Student: The target is immunity protein Imm1 from Amycolatopsis: MLNAELFIDAAHEHRLRLLAERVVEQLRVAGFAVPATATEAGGVEVEVKKMRYAPGVFLHWYVHPSWIRQVVGHTIAGESDHPDTLRFGAVEAAMEEALVKVVQALGFTAHHHEYPDWSGWEVRDPAEEQETP

The starting binder is a nanobody: QVQLVESGGGLVQAGGSLRLSCGASGTGFFVYSMGWYRQASGKQRELVASIRRSGIAHYADSVKGRFTISRDNAKNTVYLQMNSLKPEDTAVYYCKAVVYTLFGRDNYWGQGTQVTVSS

The predicted pose of the binder on its target:
Amino acid sequence: MLNAELFIDAAHEHRLRLLAERVVEQLRVAGFAVPATATEAGGVEVEVKKMRYAPGVFLHWYVHPSWIRQVVGHTIAGESDHPDTLRFGAVEAAMEEALVKVVQALGFTAHHHEYPDWSGWEVRDPAEEQETP
Amino acid sequence: QVQLVESGGGLVQAGGSLRLSCGASGTGFFVYSMGWYRQASGKQRELVASIRRSGIAHYADSVKGRFTISRDNAKNTVYLQMNSLKPEDTAVYYCKAVVYTLFGRDNYWGQGTQVTVSS
Repeated sequence: MLNAELFIDAAHEHRLRLLAERVVEQLRVAGFAVPATATEAGGVEVEVKKMRYAPGVFLHWYVHPSWIRQVVGHTIAGESDHPDTLRFGAVEAAMEEALVKVVQALGFTAHHHEYPDWSGWEVRDPAEEQETP
Repeated sequence: QVQLVESGGGLVQAGGSLRLSCGASGTGFFVYSMGWYRQASGKQRELVASIRRSGIAHYADSVKGRFTISRDNAKNTVYLQMNSLKPEDTAVYYCKAVVYTLFGRDNYWGQGTQVTVSS
């Protein structure tokens, strides 16, 4: 199978990477942490997906992994209603909502995608979107 | 290990209603989201609805306004209220849970429950 059948072409990938750079820059100016590896540090991940079936720039906000370990620990201890578990859920929801609202205020659009193996918020720049046949 | 137990499927006439439920059982996990996918004969499995622990929900366009997803966090149970059912809603409905464990985030699937909507 040729790479061209699995991945978008180089020009399309380049446009996505430029969009991602603008999104990262504007999110940082808006006060979000956008670290190199959000799954390890917490913060916002801005990911370029180049697979032909679902290409785009995608956003996700990650709670710091130490908090995940704490809430899982509560479930092991039979303490699923522990206040730390409730706080974790509330913070995660608030940050996702804030992320989406902020990218919209910055002039992007946000589109939720949910597939069997992954989900995320796709960000598009309407100024760069053009109808093509 | 997480196990998902689905119930509530069946045969119903067009315009009718069904309520699906799915409970997650086991230890050592924290549920991030739960939801429902469906697969009609000859088609790919598609999202119907999902709900985060927080209550944030997402719906496929084809079911918006007719289906409602909800959850009971204390029981790790998700519900899908399906109203105004149409023949095109006929499918096997699968429960999905996304969970955190000490080893990371993982997906779990139920065995599926058949929903058949007769015209």

How does it sit on Imm1?

Tutor: All structures and binding outcomes here are computed, not measured. Numbering runs sequentially along each chain, without an antibody scheme.

The binder's Phe30 in CDR1, with Tyr100 and Leu102 in CDR3, covers a largely hydrophobic helical patch: target Ile68, Val71, Val72, Ile76, Thr85 and Phe88. In CDR2, Arg52 forms a salt bridge with target Glu96, and Ser50 hydrogen-bonds to target Glu114. Framework residues Tyr37, Leu47 and Trp109 lie along target Glu114 to Pro116.

Student: Is F29L/L102V a neutral change as far as binding goes?

Tutor: No, it's predicted to be detrimental. Binder Phe29 makes a backbone hydrogen bond to target Thr75, and Leu102 rests on target Val72 and Ile76. The variant has no reliable modelled placement, so it is only a guess that valine falls short of that patch.

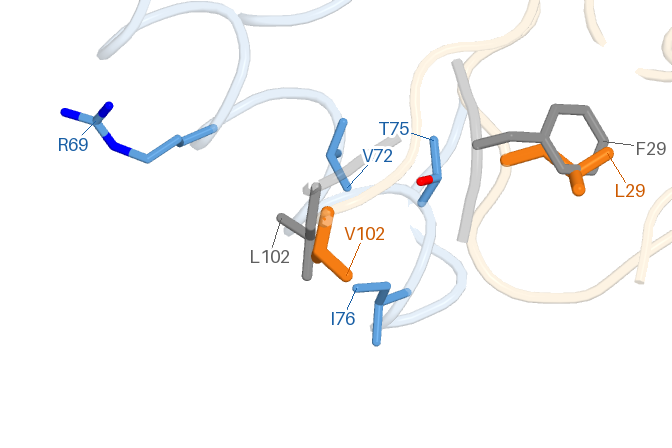
L102V and F29L near target Val72, Thr75 and Ile76, with old side chains gray, new ones orange and target residues blue. Here and below, any dashes link polar atoms that lie close in one sampled model; the description keeps to bonds found in a majority of the models.

Student: Is binding preserved, improved or reduced following S50G/Y100N?

Tutor: Greatly reduced, in the prediction. The swaps remove the hydroxyl that bonds to target Glu114 and the ring against target Ile68 and Phe88. Either loss could matter, and the new contacts are uncertain.

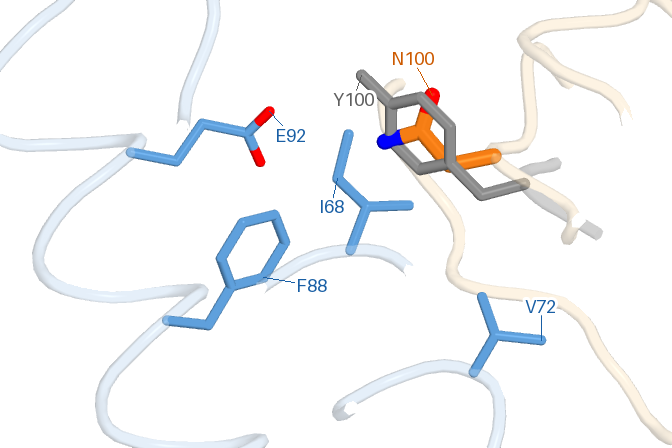
Y100N near target Ile68, Val72, Phe88 and Glu92.

Student: Does S54W/H58S/Y100W do anything to binding at all?

Tutor: Yes, it sharply weakens predicted binding. Binder Ser54 sits against target Ala93, His58 against target His112 and Trp121, and Tyr100 on the helical patch. The tryptophans may crowd their sites while serine leaves a gap, but no dependable structure shows this.

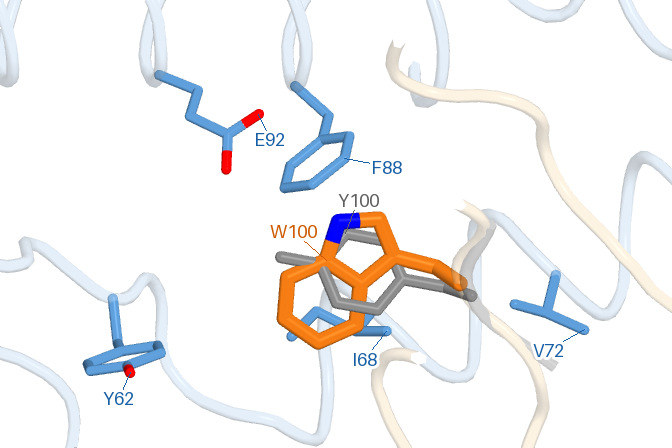
Y100W near target Tyr62, Ile68 and Phe88.

Student: Is I56W/L102T neutral?

Tutor: No, it's computed to be very detrimental. A bulky ring replaces the isoleucine touching target Ala93, and a short polar side chain replaces the leucine on target Val72 and Ile76. Either may fit poorly, though the variant's placement is unresolved.

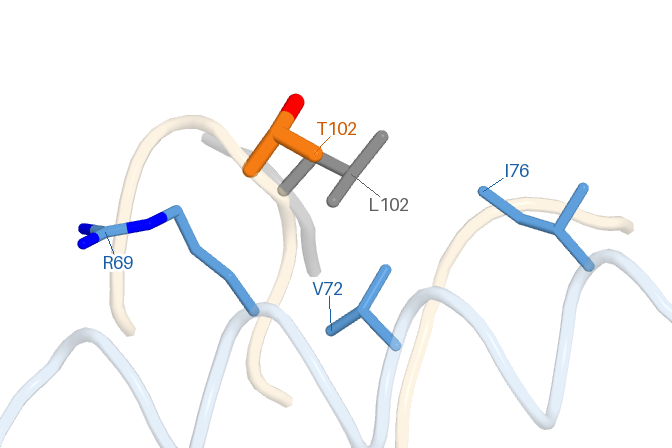
L102T near target Arg69, Val72 and Ile76.

Student: Does G28N preserve, improve or reduce binding?

Tutor: It reduces modelled binding. Binder Gly28 grazes target Val72, Thr75 and Ile76, whereas asparagine settles against Ile76. However, binder Leu102 loses that same residue, Tyr37 stops packing against target Tyr115, and His58 loses target Trp121. The local gain seems to cost packing elsewhere.

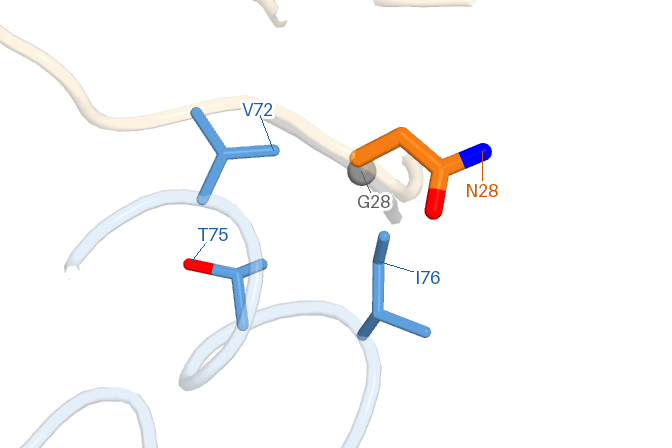
G28N near target Val72, Thr75 and Ile76.

Student: Does F29L/Y32S/Y100R affect binding?

Tutor: Yes, it's expected to weaken it greatly. Three aromatic rings go, including binder Tyr32 against target Glu92, and no trustworthy arrangement emerges. Arginine's charge may suit target Ile68 and Phe88 poorly, but its effect isn't isolated.

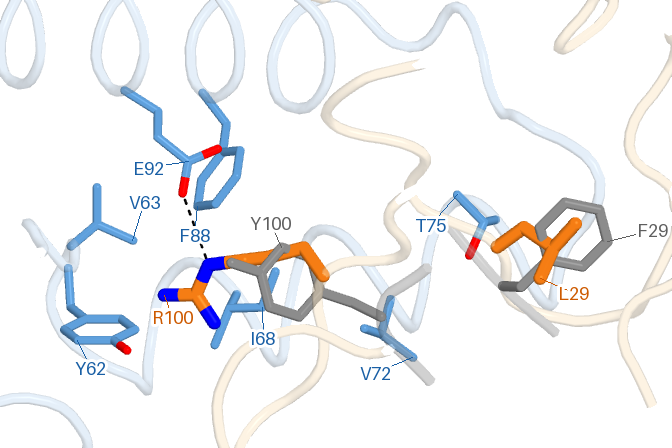
Y100R and F29L near target Ile68, Thr75, Phe88 and Glu92.

Student: Is Y32H/I56T a neutral change?

Tutor: No, it's predicted to be beneficial, and it replaces the start as the current lead. Where binder Tyr32 simply leans on target Glu92, histidine hydrogen-bonds to it. Binder Thr56 gives up isoleucine's steady contact with target Ala93. A polar partner for the carboxylate plausibly helps, although either swap could contribute.

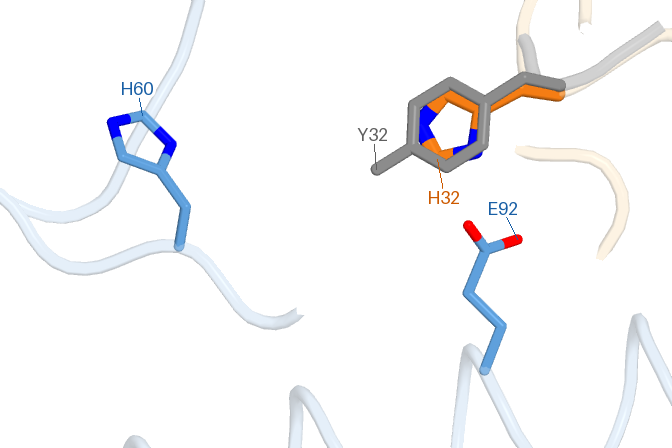
Y32H near target His60 and Glu92.

Student: Is binding preserved, improved or reduced following G28T/R53F?

Tutor: Improved, by prediction, so both swaps carry forward. Binder Arg53 has no stable partner, while phenylalanine lies against target Thr85 and Leu86. Binder Thr28 only brushes target Ile76. Elsewhere, binder Phe30 and His32 gain packing, Phe29 loses its backbone bond, and Tyr100 loses target Phe88 and a hydrogen bond to target Glu92. The added hydrophobic contact may outweigh those losses.

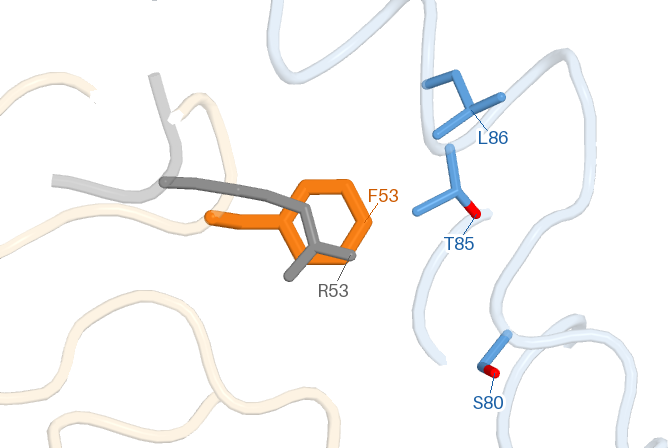
R53F near target Ser80, Thr85 and Leu86.

Student: Does F30I/Y100L do anything to binding?

Tutor: Yes, predicted binding is much weaker. Binder Ile30 keeps target Val71 and Val72 but misses Thr85 and Phe88, which phenylalanine reaches. Binder Leu100 trades target Ile68 for Phe88. New hydrogen bonds elsewhere don't compensate, suggesting that this patch prefers broad rings.

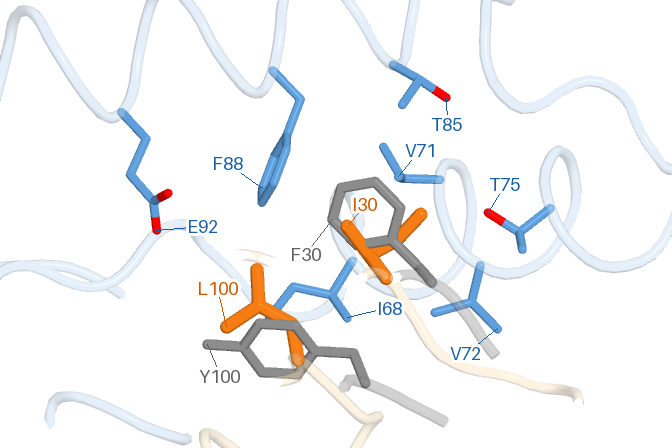
F30I and Y100L near target Ile68, Val71, Thr85 and Phe88.

Student: Is S54V/R105Q neutral for binding?

Tutor: No, it's modelled as detrimental. Binder position 54 touches target Gly89 either way, and position 105 has no lasting contact before or after. Binder His32 loses target Phe88, but the contacts otherwise explain little.

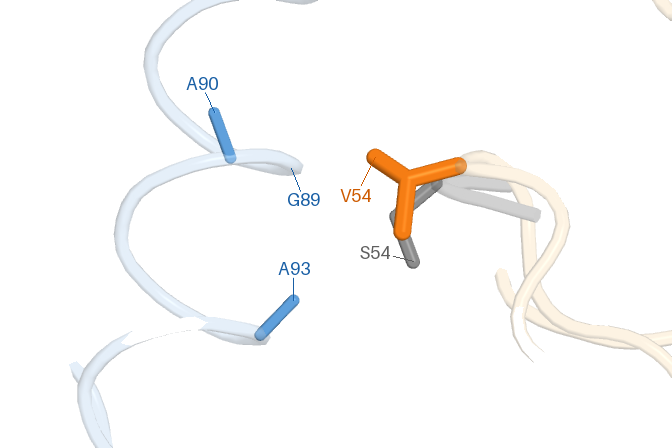
S54V near target Gly89, Ala90 and Ala93.

Student: How does binding fare following R52S/Y100L?

Tutor: It's greatly reduced in the prediction. Serine loses binder Arg52's salt bridge to target Glu96, and leucine again abandons target Ile68 for Phe88. Binder Phe30, His32 and Ser54 also shed packing. Since Y100L appears in another large drop, the lost bridge can't take all the blame.

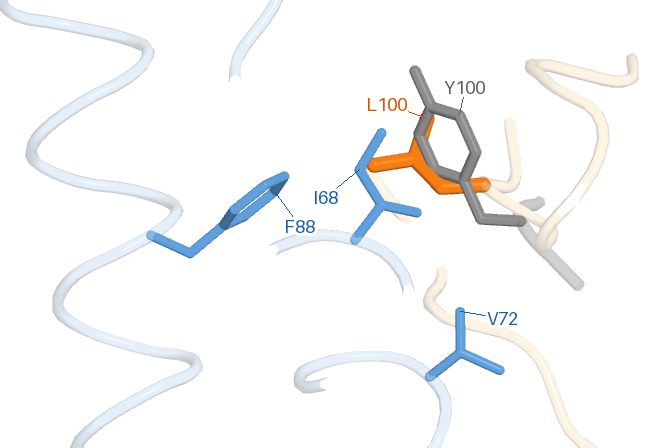
Y100L near target Ile68, Val72 and Phe88.

Student: Does K96R do anything at all?

Tutor: Not really, it's predicted to be about neutral and isn't kept. Binder Lys96 hydrogen-bonds to the backbone of target Pro116, while arginine instead forms a salt bridge with target Glu114, apparently an even exchange.

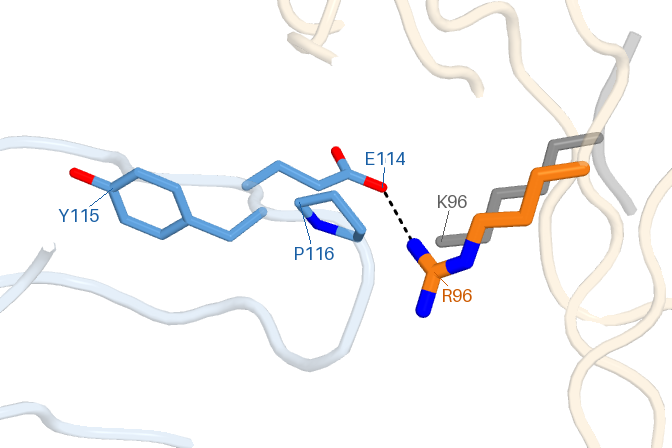
K96R near target Glu114, Tyr115 and Pro116.

Student: Is F29Y/R52K/Y100F a neutral change?

Tutor: No, it's computed to be beneficial and becomes the current lead. Binder Phe29 skims target Thr75, whereas tyrosine nestles against target Val72 and Ile76, though binder Phe30 loses that valine. Lysine keeps the bridge to target Glu96. Binder Phe100 holds target Ile68 and adds Phe88, perhaps because a ring without a hydroxyl suits these nonpolar neighbors. No single swap can be credited.

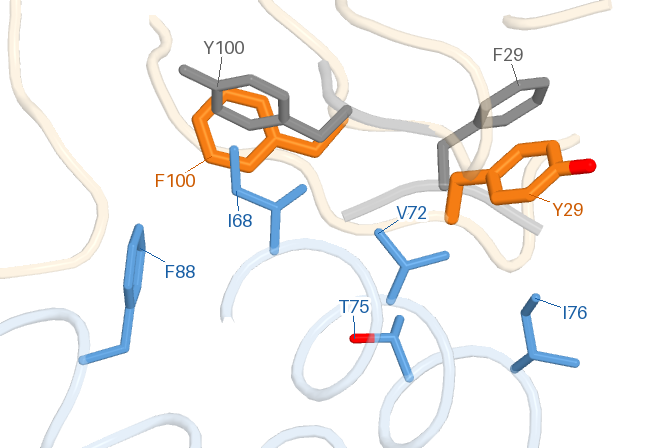
Y100F and F29Y near target Ile68, Val72, Ile76 and Phe88.

Student: Is binding preserved, improved or reduced following F53L?

Tutor: Predicted binding is sharply reduced. Leucine keeps target Thr85 but exchanges Leu86 for Gly89, and binder Tyr29 and Ser54 lose packing, despite gains by Phe30 and Leu102. This lone swap suggests that the ring's reach to target Leu86 matters.

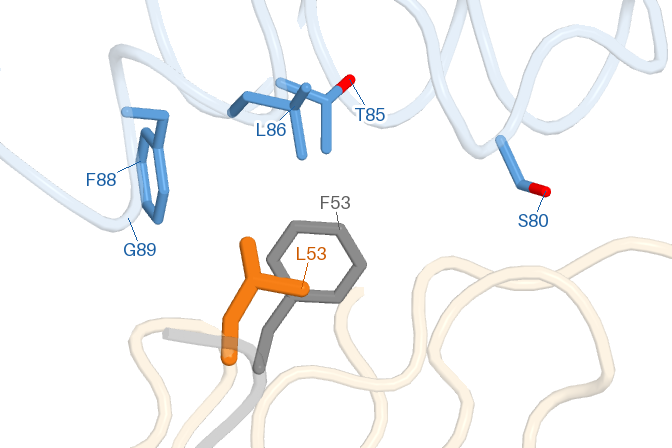
F53L near target Thr85, Leu86 and Gly89.

Student: Does S54G change binding at all?

Tutor: Yes, it strengthens modelled binding and joins the current lead. Binder Ser54 presses on target Gly89, while glycine only just meets target Gly89 and Ala93. Contacts alone don't explain the gain. Glycine may relieve crowding or let the loop turn more easily.

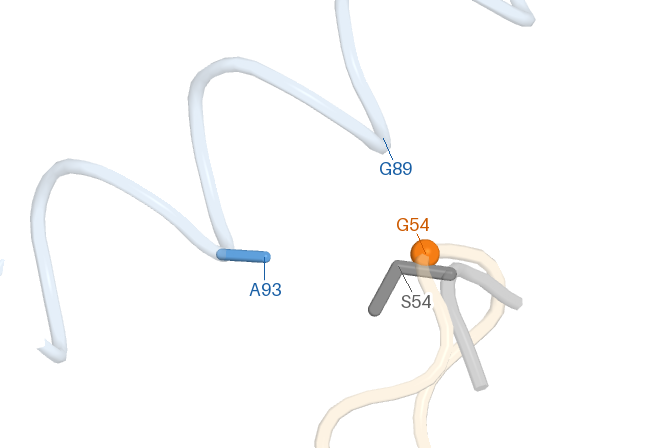
S54G near target Gly89 and Ala93.

Student: Is T28R neutral as far as binding goes?

Tutor: Yes, roughly neutral by prediction, so threonine stays. Both side chains merely graze target Thr75 and Ile76, which probably leaves the charge little to do. Binder Phe100's contact with target Phe88, which comes and goes, returns without evident benefit.

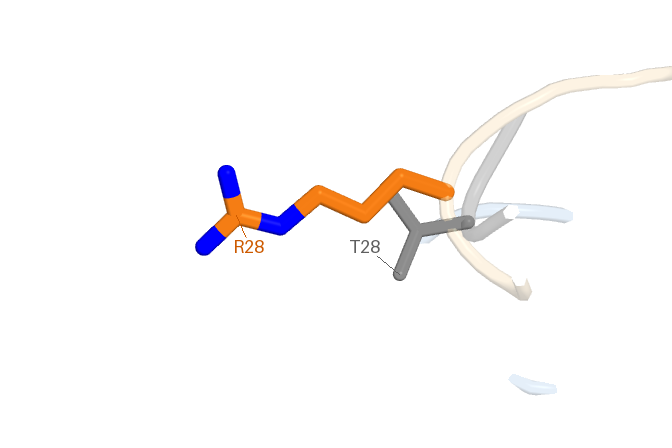
T28R, with no target residue close enough to be drawn.

Student: Does F53Y preserve, improve or reduce binding?

Tutor: It's expected to preserve it, and the current lead is unchanged. Tyrosine keeps target Thr85 and Leu86 and adds Gly89. Set beside leucine's result, this suggests that the ring matters and the hydroxyl is tolerated.

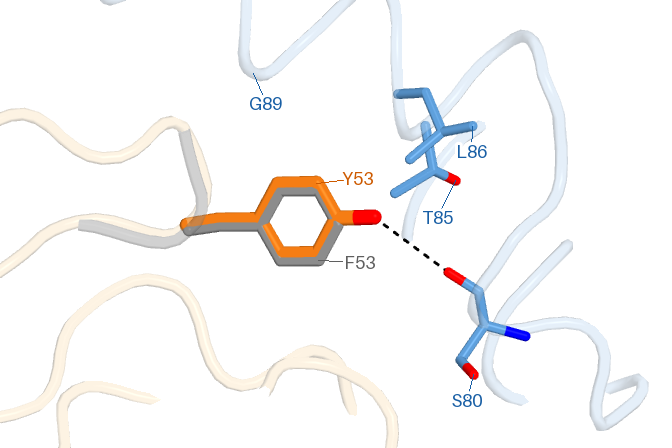
F53Y near target Thr85, Leu86 and Gly89.

Student: Does Y29L/T56A do anything to binding?

Tutor: Yes, it weakens predicted binding. In the current lead, binder Tyr29 now only brushes target Thr75, as does leucine. Binder Thr56 skims target Ala93 and Glu96, and alanine only the latter. Such faint differences don't account for the drop.

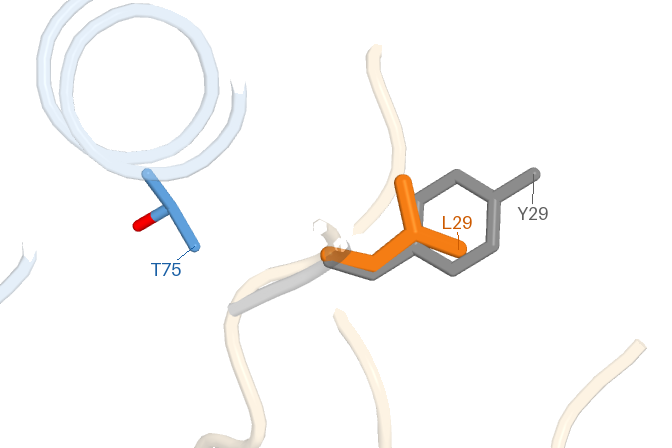
Y29L near target Thr75.

Student: Which design comes out best overall?

Tutor: The one carrying G28T/F29Y/Y32H/R52K/R53F/S54G/I56T/Y100F. It has a confidently modelled interface and is predicted to bind far better than the start.

Its sequence is: QVQLVESGGGLVQAGGSLRLSCGASGTTYFVHSMGWYRQASGKQRELVASIKFGGTAHYADSVKGRFTISRDNAKNTVYLQMNSLKPEDTAVYYCKAVVFTLFGRDNYWGQGTQVTVSS

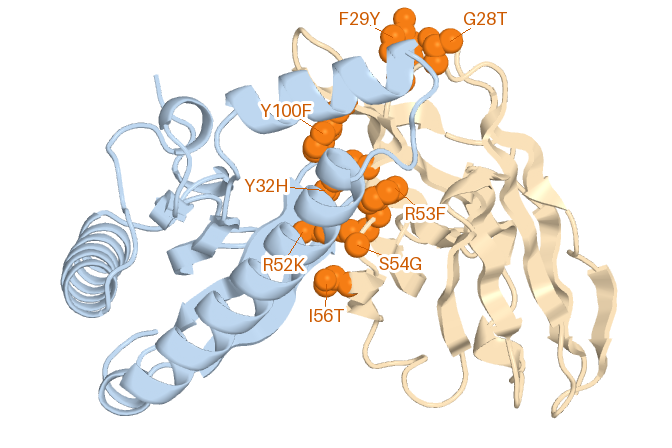
The final complex, with the target pale blue, the binder pale orange and side chains that differ from the start as orange spheres.

Student: What does Imm1 want from a binder?

Tutor: The predictions favor aromatic rings against its helices: binder Phe30 on target Val71, Thr75, Thr85 and Phe88, phenylalanine or tyrosine at 53 on target Thr85 and Leu86, and Phe100 on target Ile68. Binder Leu102 adds nonpolar contact with target Val72, and glycine is preferred at binder position 54.

They also favor partners for the target's glutamates: binder His32 for Glu92, lysine or arginine at 52 plus His58 for Glu96, and Ser50 for Glu114. Binder Tyr37, Leu47, Lys96 and Trp109 hold target Glu114 to Pro116, although the framework positions are untested.

The clearest things to avoid in the binder are leucine at 53 and asparagine at 28, each predicted to hurt alone. Less certainly, because the swaps come in groups, the predictions disfavor losing the ring at 29 or 30, removing the charge at 52, adding bulk at 54, shortening Leu102, or putting asparagine, arginine, leucine or tryptophan at 100.